# Side-chain replacements in a nanobody designed against a ZapA family protein

The target was a cell division ZapA family protein from Eubacteriales.

Target sequence: MINDIIEIKLNGKTYRARLDMGAIAAAQFDVQKVKENMTVVEMFDSIKKENYKVINSLIIESIKRCHPQLTTEDILEDMKLKEKSVIMGQVAELIKASLPIDEDKKKEME

Starting nanobody, numbered sequentially: DVQLQESGGGLVQAGGSLRLSCAASGSIDSMLVVGWWRQAPGKEREFVARILLNGKIELADSVKGRFTISIDSAENTLALQMNRLKPEDTAVYYCFAFKVGEYWGQGTQVTVSS

Predicted starting complex, target first:
């Protein structure tokens, strides 16, 4: 099993998610609807500045990688303002999952 | 783009301590993940410690309670405090950072004698 798929909980619902190049490209396309010419580097720079358009797009497009039948509206309905610290933690977990697999995680996958 | 340079390695007796430091040419605070990995002779590179973008700290099970990771924003450095060192900790230690891509230092040797 690939260790870069994680489970994200939003509004009590569990989604599978994967932050891959497909998700990043789709998020970039979505973000450009509100800020022309935003690069992937600029998107990632803005995460720590709490740019929720970027944050939400990365999460939503990562979920769509595992749930292609879901729409942006389906997922966005579960992204509540009261859970913003949880949402930031979800982005952190998605980015961690895309990093090199450590030996402890490699053993668990075997 | 970002260059990482480790320092503070060396030879130490078992039970001793070392503090590794990693200087960066770019802002460490701008990275989404920063951390330390190590590679012992004949072994695969393995995770040691990292700080995630939300401030969460993760440590490998083998170093929990002994190692502490921190960022010094004023000095723009990443540190690894290693206490109660064991011969098993002998390795080349690499500084690591991630934003869009991965950045690695050249490594610093840590040798723990019994």

All structures and binding changes here were computed, and none was measured in the laboratory.

## The CDRs against the target helices

Within the binder, Val33Ile + Lys99His increased predicted affinity. Val33, in CDR1, had touched only target Leu99, whereas the larger isoleucine also reached Ile95 and Lys96. In CDR3, His99 traded lysine's salt bridge with target Asp45 for hydrogen bonds to its side chain and backbone, and packed against target Val41 and Phe44. Either gain may have helped, despite some contacts lost elsewhere. This mutant became the reference, the design to beat.

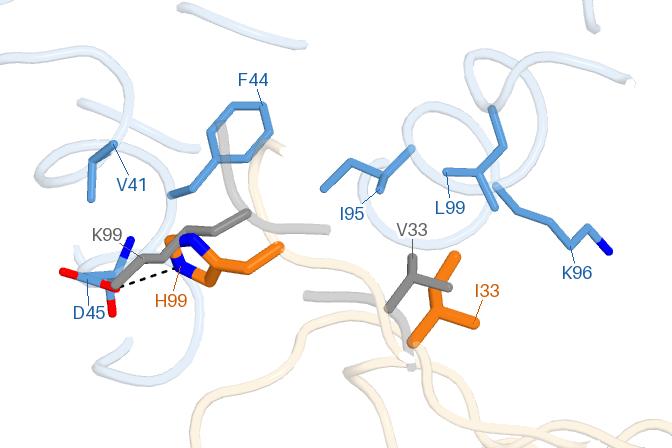
Val33Ile + Lys99His (old side chains gray, new orange) near target Phe44, Asp45, Ile95 and Leu99 (blue). Throughout, dashed lines are the polar contacts of just the one model drawn; some don't hold up in repeat predictions, and the text doesn't count them.

Met31His + Glu58Ala + Glu102Leu appeared in the model to impair binding severely. No reliable pose emerged. Alanine could not retain the salt bridge from Glu58, in CDR2, to target Lys96. However, Met31's backbone bond to target Lys48 and Glu102's packing on target Pro100 were also at stake.

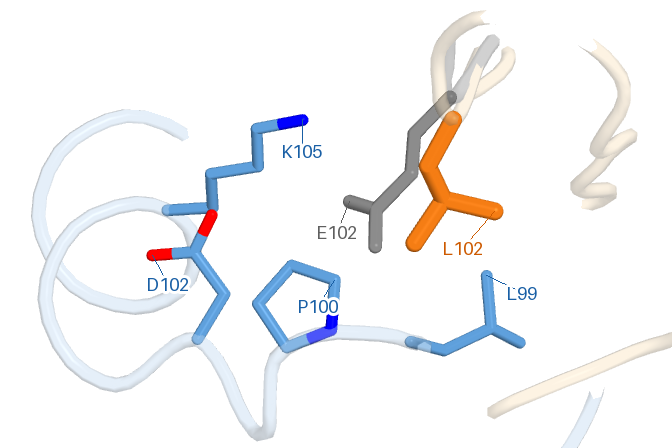
Glu102Leu, overlaid on the reference pose, near target Leu99, Pro100 and Asp102.

Against the reference, Leu32Ile + Leu52Met lost heavily on predicted affinity. Leu32 had nestled against target Phe44, Lys48 and Ile95, and Leu52 against target Ala92 and Lys96. The mutant could not be placed confidently although both replacements were hydrophobic, suggesting that shape mattered at one or both sites.

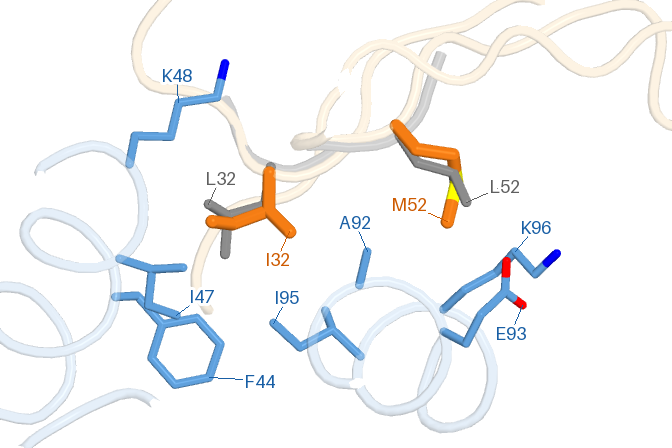
Leu32Ile + Leu52Met near target Phe44, Ala92, Ile95 and Lys96.

Next came Ile33Met + Leu52Asn, predicted to be a far looser binder. Its pose was uncertain. Both original residues had packed against target Lys96, and a flexible methionine or polar asparagine may have covered that stretch of helix poorly.

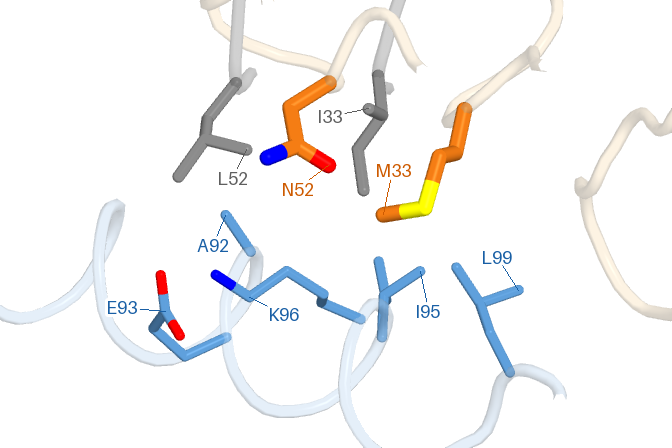
Ile33Met + Leu52Asn near target Ala92, Ile95, Lys96 and Leu99.

For Ile33Glu + Leu53Val, computed binding strength shrank. Again no dependable pose was found. Glutamate brought charge to a position facing target Ile95 and Leu99, while valine shortened a CDR2 side chain that had reached target Ile47, Lys48, Met88 and Ala92. Either could have been costly.

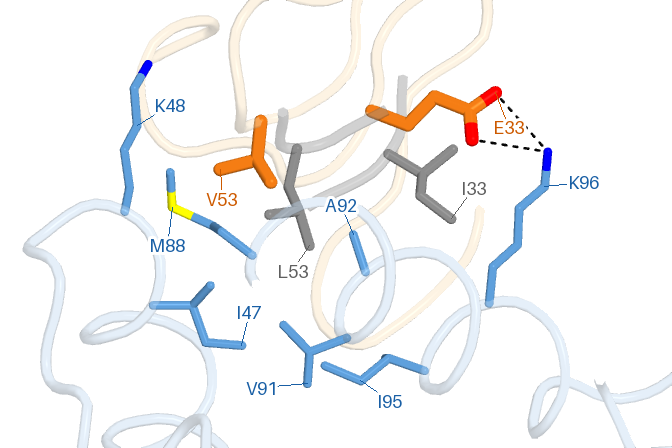
Ile33Glu + Leu53Val near target Ile47, Met88, Ala92 and Ile95.

## CDR3 beside target Asp45

Met31Asp + His99Tyr sharply decreased predicted affinity. The model settled on no pose. Tyrosine may have been too long to reproduce histidine's bonds to target Asp45, or the new aspartate may have disturbed the CDR1 backbone bond to target Lys48.

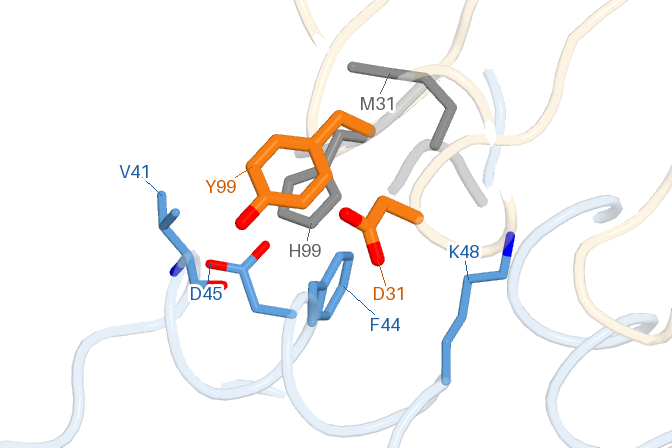
Met31Asp + His99Tyr, overlaid on the reference pose, near target Phe44, Asp45 and Lys48.

His99Lys + Glu102Lys appeared to have little effect on modelled binding. Lys99 restored the salt bridge to target Asp45 but gave up packing on Val41 and Phe44. Lys102 exchanged contact with target Pro100 for a salt bridge to Asp104, and binder Ile33 lost target Leu99. Gains and losses may have cancelled, and the reference was retained.

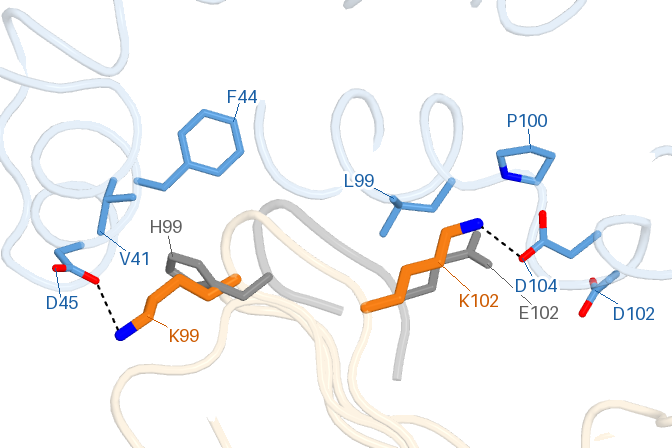
His99Lys + Glu102Lys near target Val41, Asp45, Pro100 and Asp104.

His99Phe + Glu102His fell far behind the reference on predicted affinity. Without a trustworthy pose, the cause remained open. Phenylalanine kept a ring but lacked the nitrogens with which histidine could bond to target Asp45, and the second replacement may have altered packing at target Pro100.

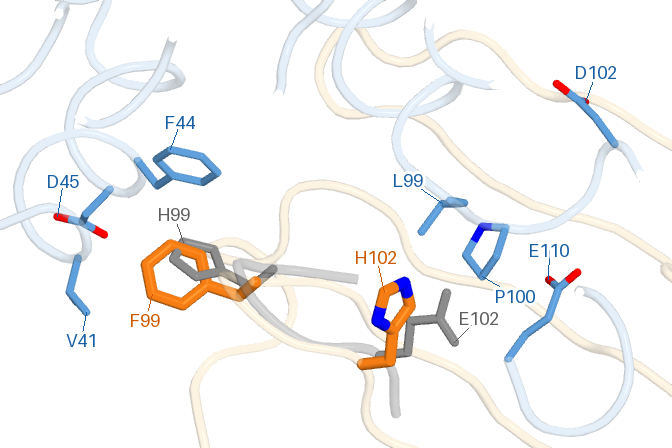
His99Phe + Glu102His near target Phe44, Asp45 and Pro100.

## CDR2 and CDR1 around target Ala92 and Lys48

Leu53His + Asn54Ser gave a much looser binder in the prediction. Both original residues had contacted target Ala92. The mutant had no clear placement, but a polar ring plausibly suited the largely hydrophobic surroundings of position 53 less well than leucine.

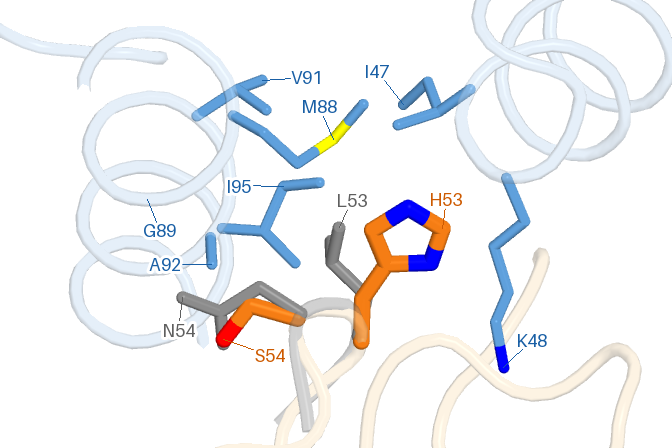
Leu53His + Asn54Ser, overlaid on the reference pose, near target Ile47, Met88 and Ala92.

With Ser30Phe + Asn54Ile, expected binding strength dropped steeply. Ser30 had only grazed target Lys48, and Asn54 had rested on target Ala92. No convincing pose formed, and those modest contacts did not explain so large a loss.

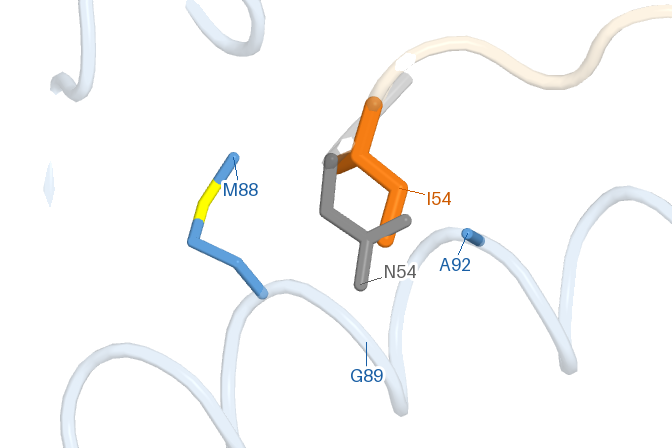
Asn54Ile near target Met88, Gly89 and Ala92.

Ser30Arg + Met31Phe + Val100Thr raised the binder's predicted affinity. Arg30 formed a new salt bridge with target Asp45. Phe31 preserved the backbone bond to target Lys48, and Thr100, shaped much like valine, kept the packing on target Val40, Val41 and Phe44. Binder Leu53 lost contact with target Met88. The salt bridge was a plausible contributor, though untested alone, and all three replacements entered the reference.

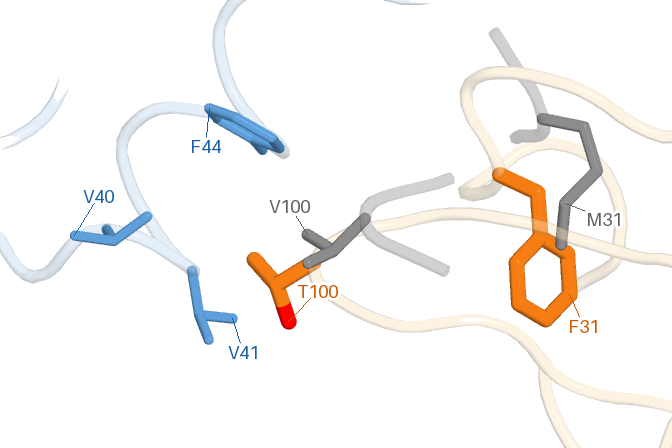
Met31Phe and Val100Thr, with target Val40, Val41 and Phe44.

Asn54Gly + Glu58Gly appeared to weaken modelled binding greatly. Its pose was unresolved. The glycines removed the side chains that had met target Ala92 and Lys96, and may also have made CDR2 too flexible.

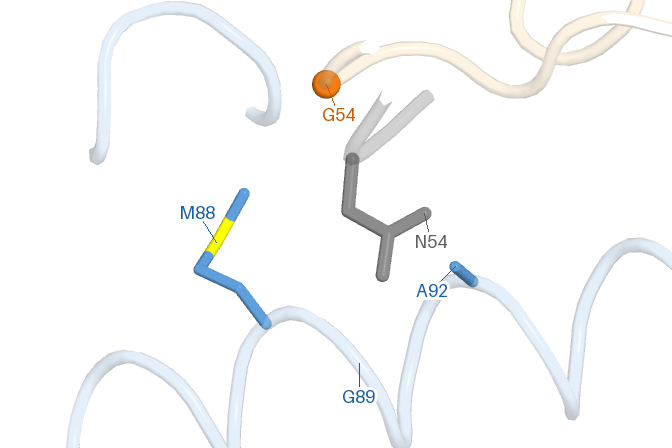
Asn54Gly, overlaid on the reference pose, near target Met88, Gly89 and Ala92.

Against the reference, Leu53Phe + Phe98Leu lost by a wide margin on predicted affinity. Phe53 extended its contacts beyond target Ile47 and Ala92 to Lys48, Met88 and Val91. In CDR3, however, Leu98 kept target Leu99 but lost Ile95. Binder Phe96 and Trp104 also left target Ile101, and binder His99 lost its bond to the backbone of target Asp45. Broader packing at one site thus accompanied losses at several others.

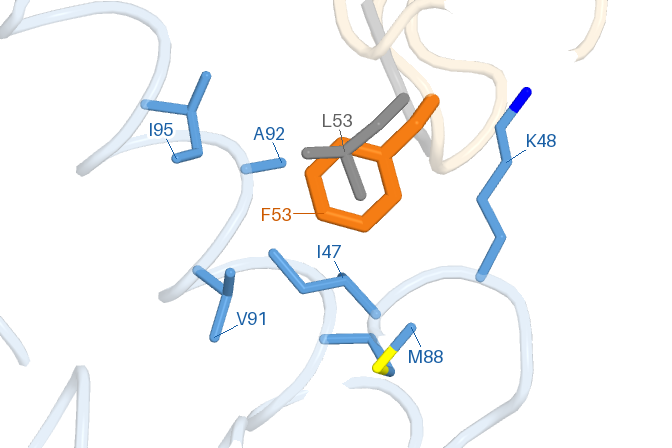
Leu53Phe near target Ile47, Met88, Val91 and Ala92.

## The interface margins near target Pro100, Glu93 and Asp45

His99Lys + Glu102Ala was computed to bind far more loosely than the reference. Lys99 made only its salt bridge to target Asp45, and Ala102 had no stable contact, although binder Leu32 gained target Ile47. Unlike the earlier Lys99 mutant, this one had no new salt bridge at 102 to offset losing histidine. That might explain the difference, but the reference had also changed in between.

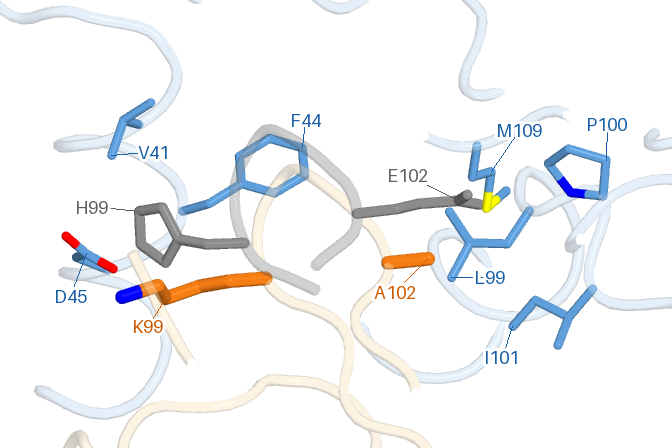
His99Lys + Glu102Ala near target Phe44, Asp45 and Pro100.

For Phe31Trp + Glu58Tyr + Glu102Phe, predicted binding strength shrank drastically. No pose was credible. All three side chains grew, and tyrosine could not form a salt bridge with target Lys96, so either crowding or lost charge may have contributed.

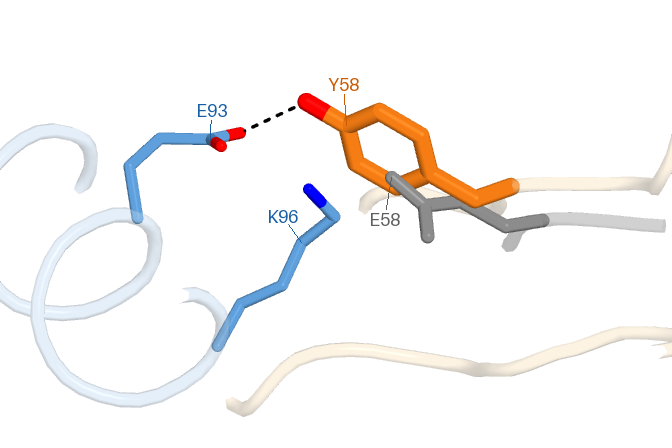
Glu58Tyr near target Glu93 and Lys96.

Arg30Lys + Glu58Tyr decreased predicted affinity. Although still positive, Lys30 did not hold arginine's salt bridge to target Asp45. Tyr58 replaced an unfavorable like-charge approach to target Glu93 with a hydrogen bond and still packed on Lys96, while binder Leu53 regained target Met88. The loss of salt bridges at both 30 and 58 probably outweighed these gains.

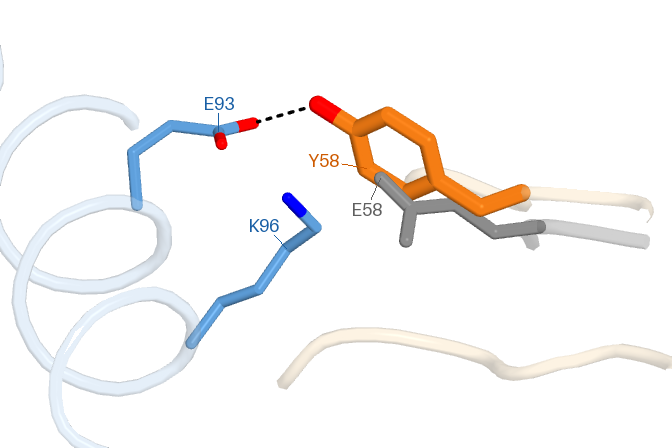
Glu58Tyr beside target Glu93 and Lys96.

Phe31Tyr + Glu102Ser appeared to improve predicted binding. Tyr31 kept the same backbone bond to target Lys48, while Ser102 left target Pro100 and merely brushed Leu99. These contacts did not explain the gain, but both replacements were carried forward.

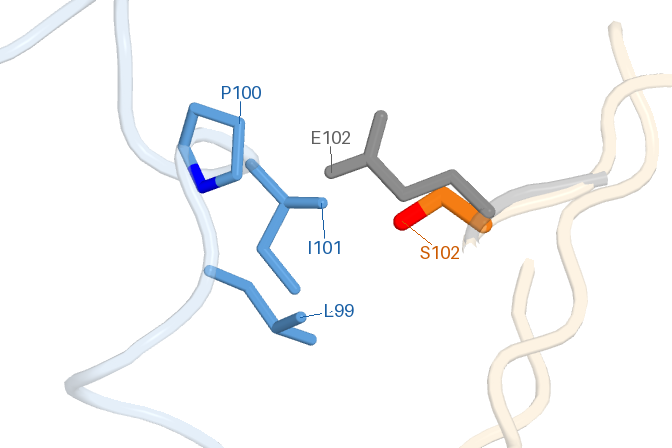
Glu102Ser near target Leu99, Pro100 and Ile101.

## The whole interface

That last mutant was the best overall, differing from the start by Ser30Arg + Met31Tyr + Val33Ile + Lys99His + Val100Thr + Glu102Ser. It was predicted to bind far better than the starting nanobody, with moderate confidence in the modelled interface.

Final sequence: DVQLQESGGGLVQAGGSLRLSCAASGSIDRYLIVGWWRQAPGKEREFVARILLNGKIELADSVKGRFTISIDSAENTLALQMNRLKPEDTAVYYCFAFHTGSYWGQGTQVTVSS

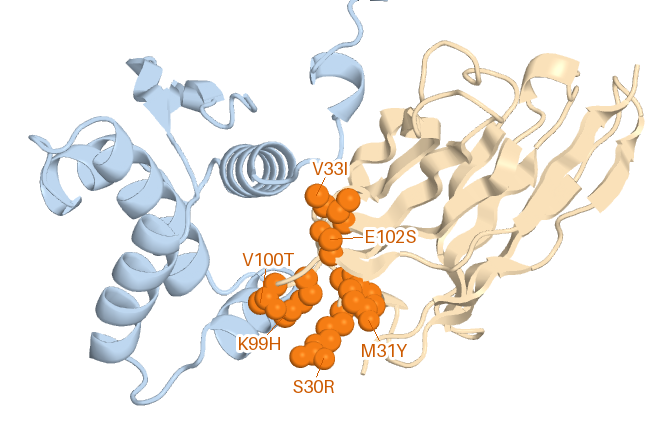
The final complex, with the target pale blue, the binder pale orange and side chains differing from the start as orange spheres.

Because replacements always came in groups, preferences at single positions remained inferences. The predictions favored a well-fitted hydrophobic center, with binder Leu32, Ile33, Phe96 and Phe98 covering target Phe44, Ile95, Leu99 and Ile101. Binder Leu52 and Leu53 extended this packing over target Lys96, Ile47 and Ala92, and the small, branched Thr100 met target Val40 and Val41.

Around that center, they favored complementary polar groups: binder Arg30 and His99 for target Asp45, Glu58 for target Lys96, Lys56 for target Glu93 and Arg50 for target Asp102. Position 31 bonded to target Lys48 through its backbone and accommodated methionine, phenylalanine or tyrosine, while position 102 accepted glutamate, lysine or serine in particular combinations.

The predictions argued against reshaping the leucines at 32, 52 and 53, putting charge at 33, replacing Asn54 or Glu58, shrinking Phe98, or placing phenylalanine or tyrosine at 99, since every mutant that did so fell behind its reference.